# Nanobody substitutions against a conjugal transfer protein

The target is a conjugal transfer protein from *Orientia tsutsugamushi*.

Target sequence: MILQVKEDCLLCKAFMPIVQGFANKYAFQLLAVSKNNELLNKLNPKHVVPVLYLVASDGKKIYAVARSIISEDKIIDNILAIDRYYHKLETR

Starting nanobody, numbered sequentially along the chain: EVQLVESGGRLVRTGGSLRLSCAASGLTDNNYVMSWFRQAPGKEREVVADILWTGALTWHADFVKGRFTISRDNAKNTVYLQMNSLKPEDTAVYYCAREVYSGGKFYEHWGQGTQVTVSS

Structure prediction before any mutation:
Amino acid sequence: MILQVKEDCLLCKAFMPIVQGFANKYAFQLLAVSKNNELLNKLNPKHVVPVLYLVASDGKKIYAVARSIISEDKIIDNILAIDRYYHKLETR
Amino acid sequence: EVQLVESGGRLVRTGGSLRLSCAASGLTDNNYVMSWFRQAPGKEREVVADILWTGALTWHADFVKGRFTISRDNAKNTVYLQMNSLKPEDTAVYYCAREVYSGGKFYEHWGQGTQVTVSS
């Protein structure tokens, strides 16, 4: 998973422990990336942070999971929703 | 203490190929962003390519797309820049850099650079 952040961001500081706890619990790797990182420009053109992303198992596709602070339970719900939507598209 | 050492820069003819290496030491994990930058004489430093952990996620600037490829050897903690179809405008000092987020702040580590010169 990727968490897009900036320096001196109160919401980023509040969200990081939730995301780190989730990543540890479900065995995700977590990388923090700058709001200005060019790879994420198409997914976050306004550069508003924090944003949590899921990287697909192929390592190529990136999905936005959260564009603001959310609970662990909502992270799970959003990942399951992304998985169902993506699976439908790929099977047809 | 993180150290980055670039190598492989040399003189090459237009249309030639060259591979740069960035050897990293002092790393405690693999969760970081590595980048190649370049700086031509009298110009500002510009980002060439990024690579995120595992080596699966990469980005290339439009001015090098299709010609340069960033890659990583996880076993050697080494990042590469394969440069093909070199042009005189690719002449620059090439730097690798590492970005890490810790304690609410970003930290950057830079190599000392390697000179690439492309002759016509």
């Amino acid at each position: 998973m990727i968490l897009q952040v900036k320096e001196d961001c109160l919401l980023c500081k509040a969200f990081m422990p939730i995301v780190q706890g989730f990543a540890n619990k479900y065995a995700f790797q977590l990388l923090a990336v700058s709001k200005n990182n060019e790879l994420l420009n198409k997914l976050n053109p306004k550069h508003v942070v924090p944003v949590l992303y899921l990287v697909a198992s192929d390592g190529k596709k990136i999905y936005a999971v959260a564009r603001s602070i959310i609970s662990e339970d909502k992270i799970i719900d959003n990942i399951l929703a992304i998985d169902r939507y993506y699976h439908k598209l790929e099977t047809r | 203490e993180v150290q980055l050492v670039e190598s492989g820069g040399r003189l090459v003819r237009t249309g030639g190929s060259l591979r740069l290496s960035c050897a990293a030491s002092g790393l405690t994990d693999n969760n970081y962003v590595m980048s190649w930058f370049r700086q031509a004489p009298g110009k500002e430093r510009e980002v060439v390519a990024d690579i995120l952990w595992t080596g699966a996620l990469t980005w290339h600037a439009d001015f090098v797309k299709g010609r340069f490829t960033i890659s990583r050897d996880n076993a050697k903690n080494t990042v590469y820049l394969q440069m093909n179809s070199l042009k005189p405008e690719d002449t620059a000092v090439y730097y690798c850099a590492r970005e890490v987020y810790s304690g609410g702040k970003f930290y950057e580590h830079w190599g000392q650079g390697t000179q690439v010169t492309v002759s016509s």

Every structure, and every verdict on whether binding rises, falls or holds, comes from computation rather than measurement.

## F106M

What happens when methionine replaces the binder's F106, in CDR3?

Computed binding goes down, so the starting sequence remains the working design. F106 rests against target V5, V33 and S34, and its backbone hydrogen-bonds to target E7. The mutant cannot be placed reliably, which may mean that flexible methionine anchors the loop less well.

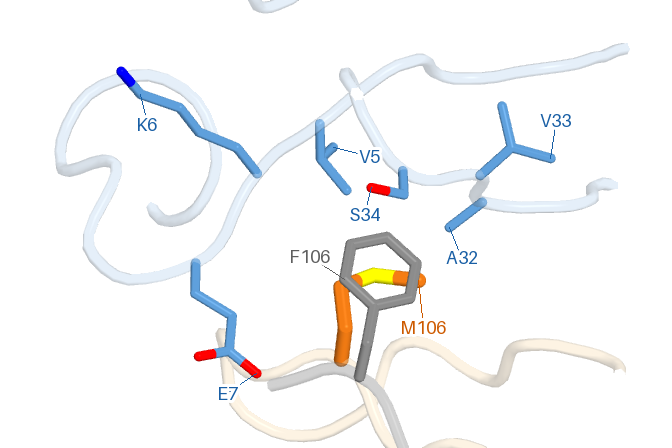
F106M, with the old side chain in gray, the new one in orange, and target V5, K6, E7, A32, V33 and S34 in blue. Only one of the repeated predictions is pictured each time, with dashes for its possible hydrogen bonds; the text follows the consensus of the predictions, so the two can differ.

## N31Q

How does lengthening the binder's N31 to glutamine, in CDR1, affect the prediction?

Predicted affinity increases, and N31Q enters the working design. Asparagine only grazes target Q29, L30 and L31, whereas glutamine lies against Q29 and hydrogen-bonds to it, probably thanks to its extra reach. Elsewhere, binder V33 and T54 gain contacts with target L39 and G59, respectively, while binder L52 and L57 lose theirs with target L31 and V55.

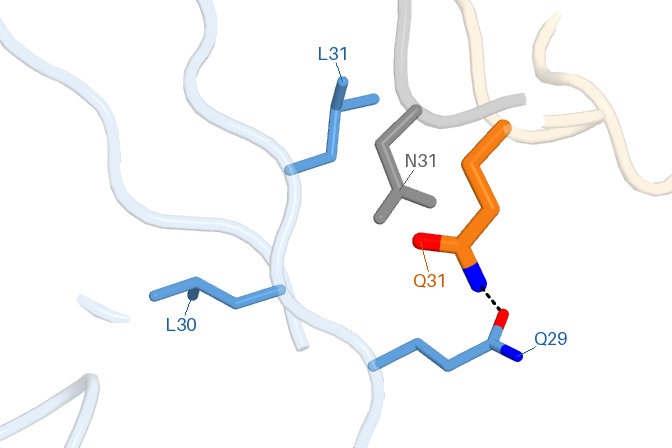
N31Q beside target Q29, L30 and L31.

## V33I

What does isoleucine do in place of the binder's V33, also in CDR1?

It is predicted to be helpful and is kept. Valine contacts target L39, while isoleucine reaches target L31 and V33 as well. The added carbon appears to fill space among these nonpolar side chains.

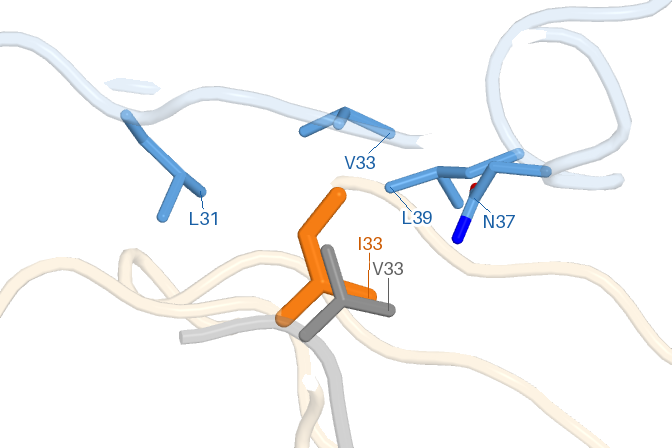
V33I with target L31, V33, N37 and L39.

## I33F + W59R

How does the binder fare with phenylalanine at 33 and arginine at 59, in CDR2?

This mutant underperforms severely in silico and is discarded. Binder I33 had met target L31, V33 and L39, and binder W59 had covered target E38 and L39, but now no dependable binding arrangement emerges. Phenylalanine may crowd the site, or arginine may replace the broad tryptophan ring poorly; their effects cannot be separated.

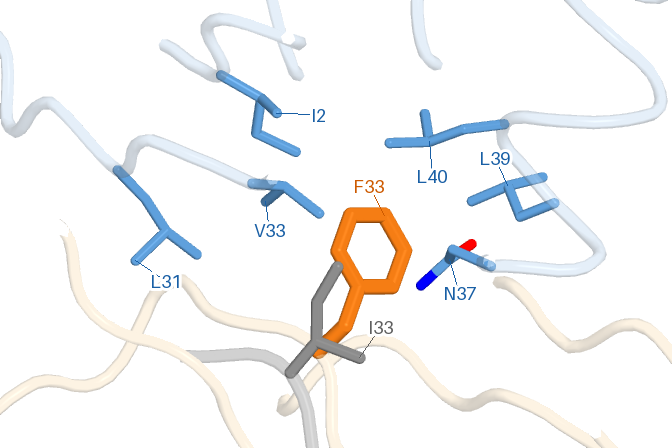
I33F among target I2, L31, V33, N37, L39 and L40.

## T58I

What follows from exchanging the binder's T58, in CDR2, for isoleucine?

Computed binding is about the same, so threonine stays. It only brushes target L39, and isoleucine remains similarly peripheral to target L39 and K42, apparently burying little extra surface. A contact between binder E108 and target K35 also appears, without evident benefit.

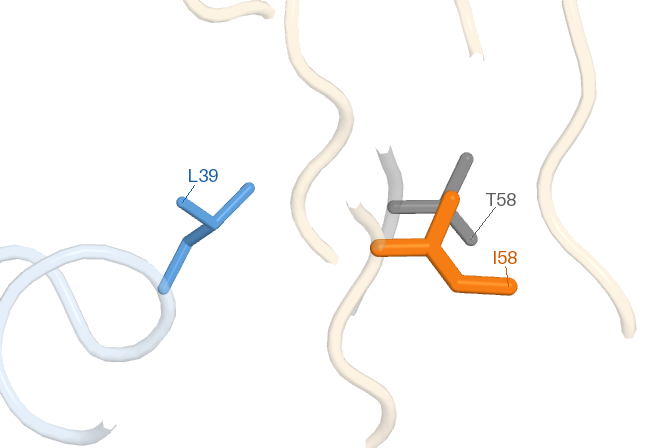
T58I near target L39.

## N30H

What is the effect of histidine in place of the binder's N30, in CDR1?

The substitution is predicted to be harmless, but is not adopted. Asparagine has only a marginal contact with target Q29, and histidine finds no consistent partner. Binder Q31 loses its hydrogen bond to target Q29, suggesting that this bond is dispensable.

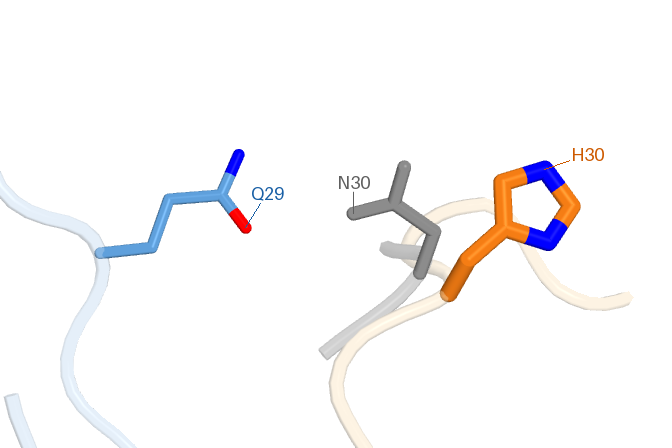
N30H near target Q29.

## A56N

How does asparagine compare with the binder's A56, in CDR2?

Predicted affinity hardly moves, and alanine is retained. Alanine touches target K60; asparagine adds contact with target G59 and a hydrogen bond to the backbone of target D58. Binder E108 again meets target K35. The cost of stripping water from the amide may offset its new bond.

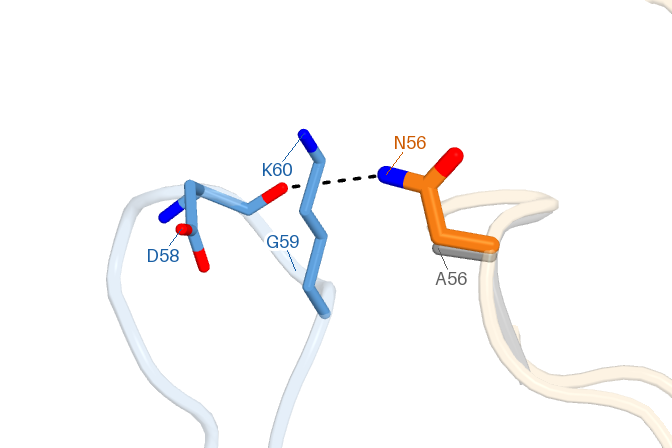
A56N alongside target D58, G59 and K60.

## L57I

What happens when the binder's L57, in CDR2, becomes its isomer isoleucine?

The mutant outperforms the working design in silico and replaces it. Leucine contacts target I62, whereas isoleucine meets target L39, K60, K61 and I62. Since size is unchanged, branching closer to the backbone probably suits this surface better.

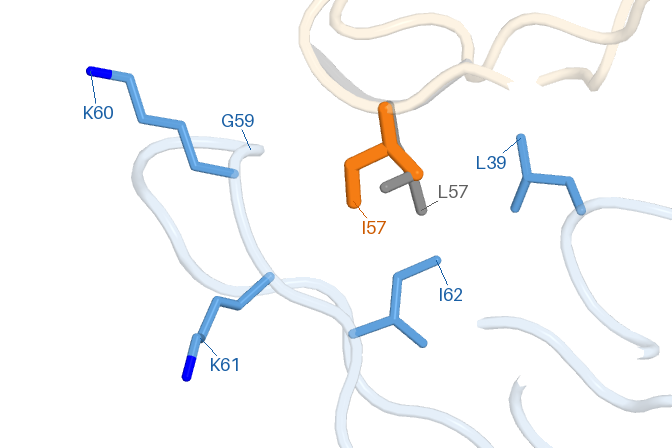
L57I with target L39, G59, K60, K61 and I62.

## D50S

How does the prediction respond when serine replaces the binder's acidic D50, in CDR2?

Computed binding holds roughly steady, and D50 stays. Aspartate lies against target L39 and hydrogen-bonds to the backbone at target E38 and L39, while serine scarcely reaches L39. Relief from repulsion by the acidic E38 may compensate for the lost bonds.

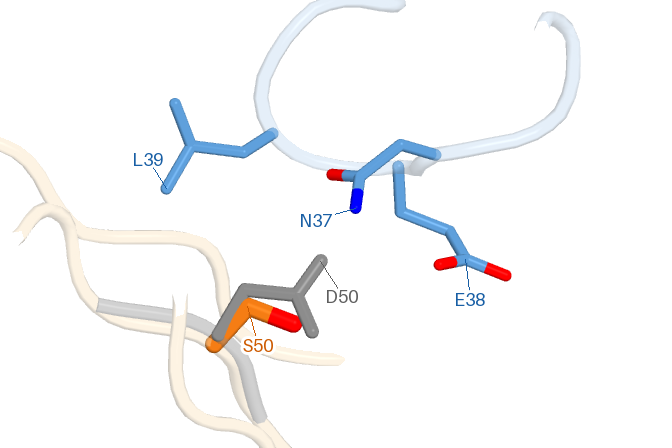
D50S beside target N37, E38 and L39.

## Q31I + E108N

What results from pairing isoleucine at binder position 31 with asparagine at 108, in CDR3?

Computed binding goes up, and both substitutions are carried forward. Binder I31 gives up glutamine's hydrogen bond to target Q29 but spreads across target Q29, L30 and L31. Binder N108 loses glutamate's salt bridge to target K35 and has no lasting contact. Meanwhile, binder L52 gains target L39 and binder F106 loses target A32. Broader nonpolar packing at 31 is a plausible cause, though neither substitution is tested alone.

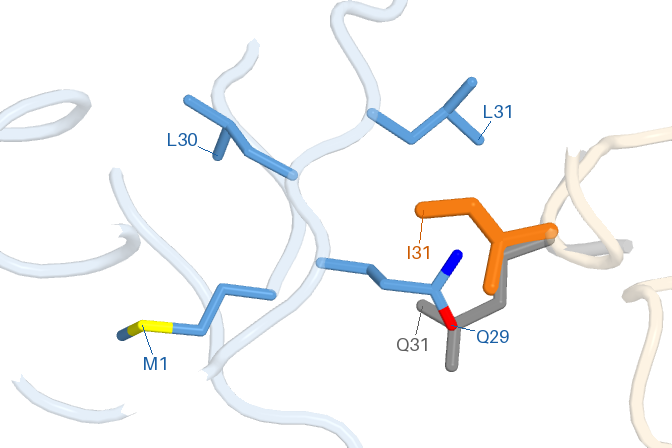
Q31I with target M1, Q29, L30 and L31.

## T54Y

What does tyrosine do in place of the binder's T54, in CDR2?

It is predicted to be harmful and is dropped. Threonine sits against target G59 and hydrogen-bonds to its backbone. Tyrosine touches target V55, S57 and G59 and bonds to the S57 backbone instead. Binder N30 and I33 gain contacts, but binder I31, L52 and W53 lose some, so the large ring may shift the surrounding fit.

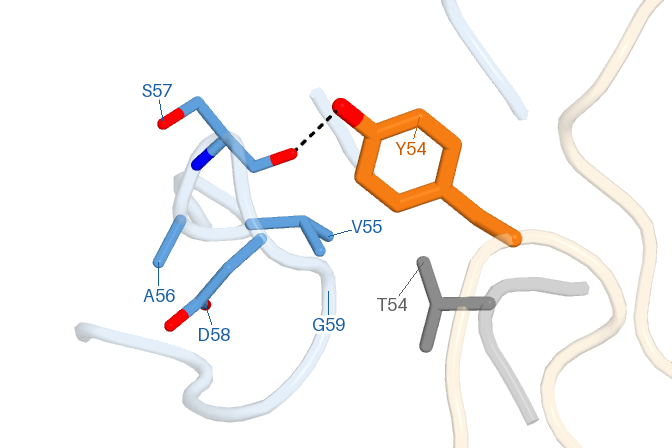
T54Y along target V55, A56, S57, D58 and G59.

## E99R

How does the binder respond when E99, in CDR3, becomes arginine?

Predicted affinity decreases sharply, so glutamate remains. E99 hydrogen-bonds to both the backbone and the side chain of target S34, while the mutant yields no trustworthy placement. Arginine is longer, positively charged and a hydrogen-bond donor, so it probably cannot take over glutamate's role as an acceptor.

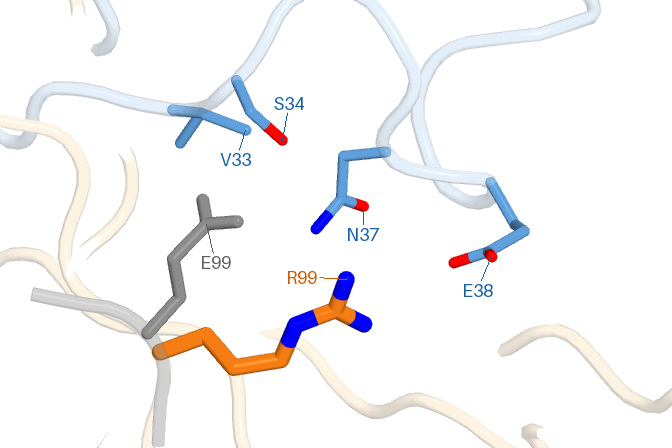
E99R, laid onto the earlier design's pose, with target V33, S34, N37 and E38.

## I31N + F106P

What comes of returning binder position 31 to asparagine while placing proline at 106?

Computed binding drops steeply, and neither is kept. N31 trades isoleucine's packing across target Q29, L30 and L31 for a hydrogen bond to Q29. P106 keeps target V5 and S34 and adds K6, but loses target V33 and the backbone bond to E7. Contacts of binder I33 and E99 also shift. Either substitution could contribute to the decline.

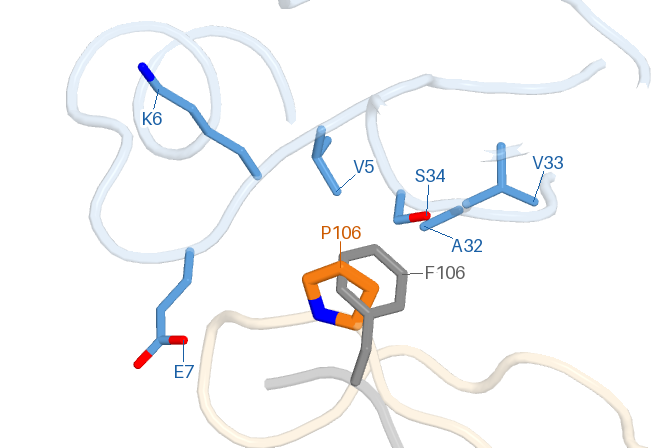
F106P from the double mutant, with target V5, K6, E7, A32, V33 and S34.

## T54L

How does leucine compare with the binder's T54?

It underperforms in silico, leaving threonine in place. Leucine still touches target G59 but has no hydroxyl to bond with its backbone, and binder L52 loses target L39. Tyrosine forfeits the same interactions, which suggests that this position favors a small side chain able to bond to G59.

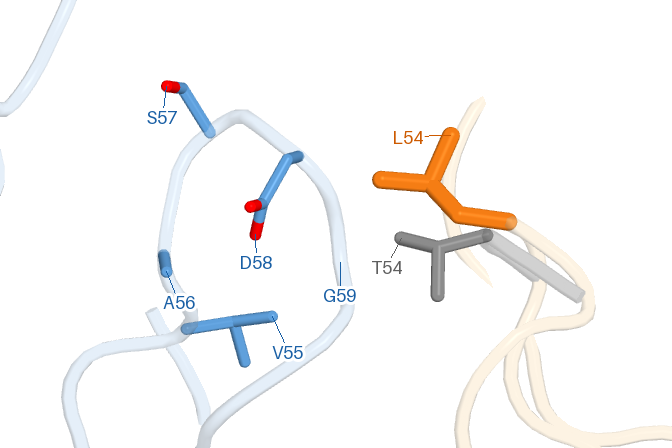
T54L along target V55, A56, S57, D58 and G59.

## I57T

What is the effect of threonine in place of the binder's I57?

Predicted affinity decreases, and isoleucine stays. Threonine forms a hydrogen bond to the backbone of target G59 but gives up the packing against target K60, K61 and I62. Both residues branch near the backbone, so this position seems to need nonpolar bulk as well as that shape.

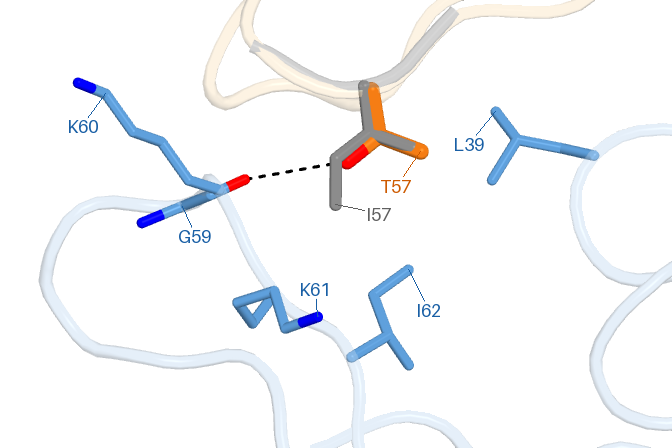
I57T with target L39, G59, K60, K61 and I62.

## F106I

What happens when isoleucine replaces the binder's F106?

The mutant performs about equally in silico, and the working design keeps phenylalanine. Isoleucine exchanges contacts with target V5 and V33 for K6 and E7, preserving the S34 contact and the backbone bond to E7. Binder G104 adds a backbone-to-backbone bond with target D8, and binder E99 settles against target S34. An aromatic ring thus appears optional.

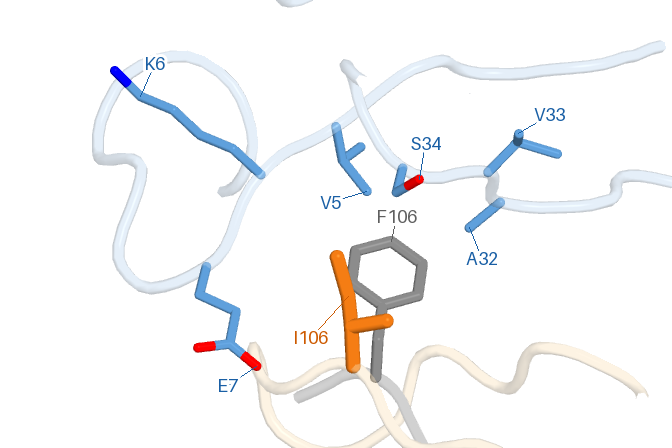
F106I among target V5, K6, E7, A32, V33 and S34.

## F106P

How does proline at binder position 106 fare on its own?

Computed binding goes down, so F106 is retained. Of phenylalanine's partners, only target S34 remains. The bond to target E7 disappears, plausibly because proline lacks a backbone NH and constrains the loop. Elsewhere, target L39 trades binder I33 for I57, and target E38 parts from binder V47 and D50. The decline is milder than with I31N + F106P, suggesting that I31N adds to the damage there.

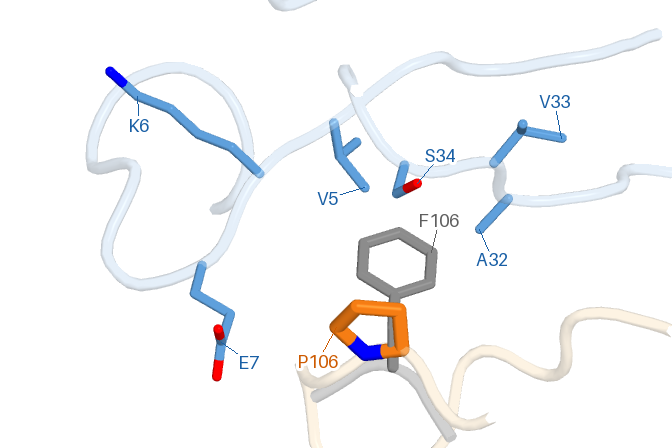
F106P alone, with target V5, K6, E7, A32, V33 and S34.

## N31I + V33I + L57I + E108N

The best design overall carries these four substitutions and far outperforms the starting nanobody in silico.

Its sequence: EVQLVESGGRLVRTGGSLRLSCAASGLTDNIYIMSWFRQAPGKEREVVADILWTGAITWHADFVKGRFTISRDNAKNTVYLQMNSLKPEDTAVYYCAREVYSGGKFYNHWGQGTQVTVSS

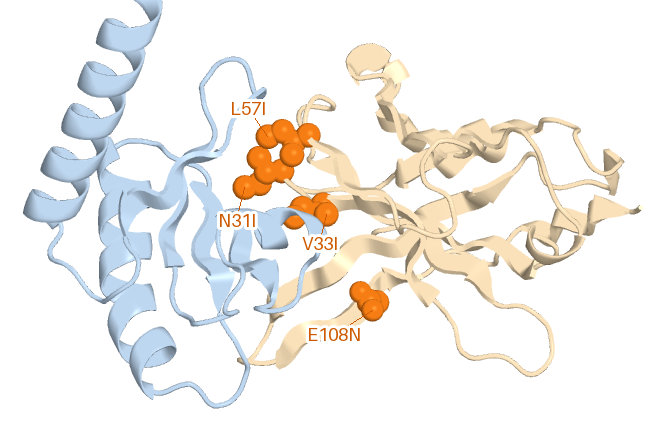
The whole final complex, with the target in pale blue, the binder in pale orange, and side chains that differ from the start as orange spheres.

The predictions favor medium-sized, branched nonpolar side chains at three binder positions: I31 across target Q29, L30 and L31, I33 against target V33 and L39, and I57 along target K60, K61 and I62. Binder L52, W53, W59 and Y101 supply further modelled packing, although none is varied alone.

The favored polar contacts are specific: a small hydroxyl-bearing residue at binder 54 for the backbone of target G59, and glutamate at binder 99 for target S34. At binder 106, phenylalanine and isoleucine both serve, each keeping the backbone bond to target E7. The substitutions tried at binder 30, 50, 56 and 58 make little predicted difference.

On the binder, the predictions argue against bulky residues at 54, threonine at 57, arginine at 99, methionine or proline at 106, and the pair I33F + W59R. They favor adding close nonpolar packing while preserving the hydrogen bonds to target E7, S34 and G59.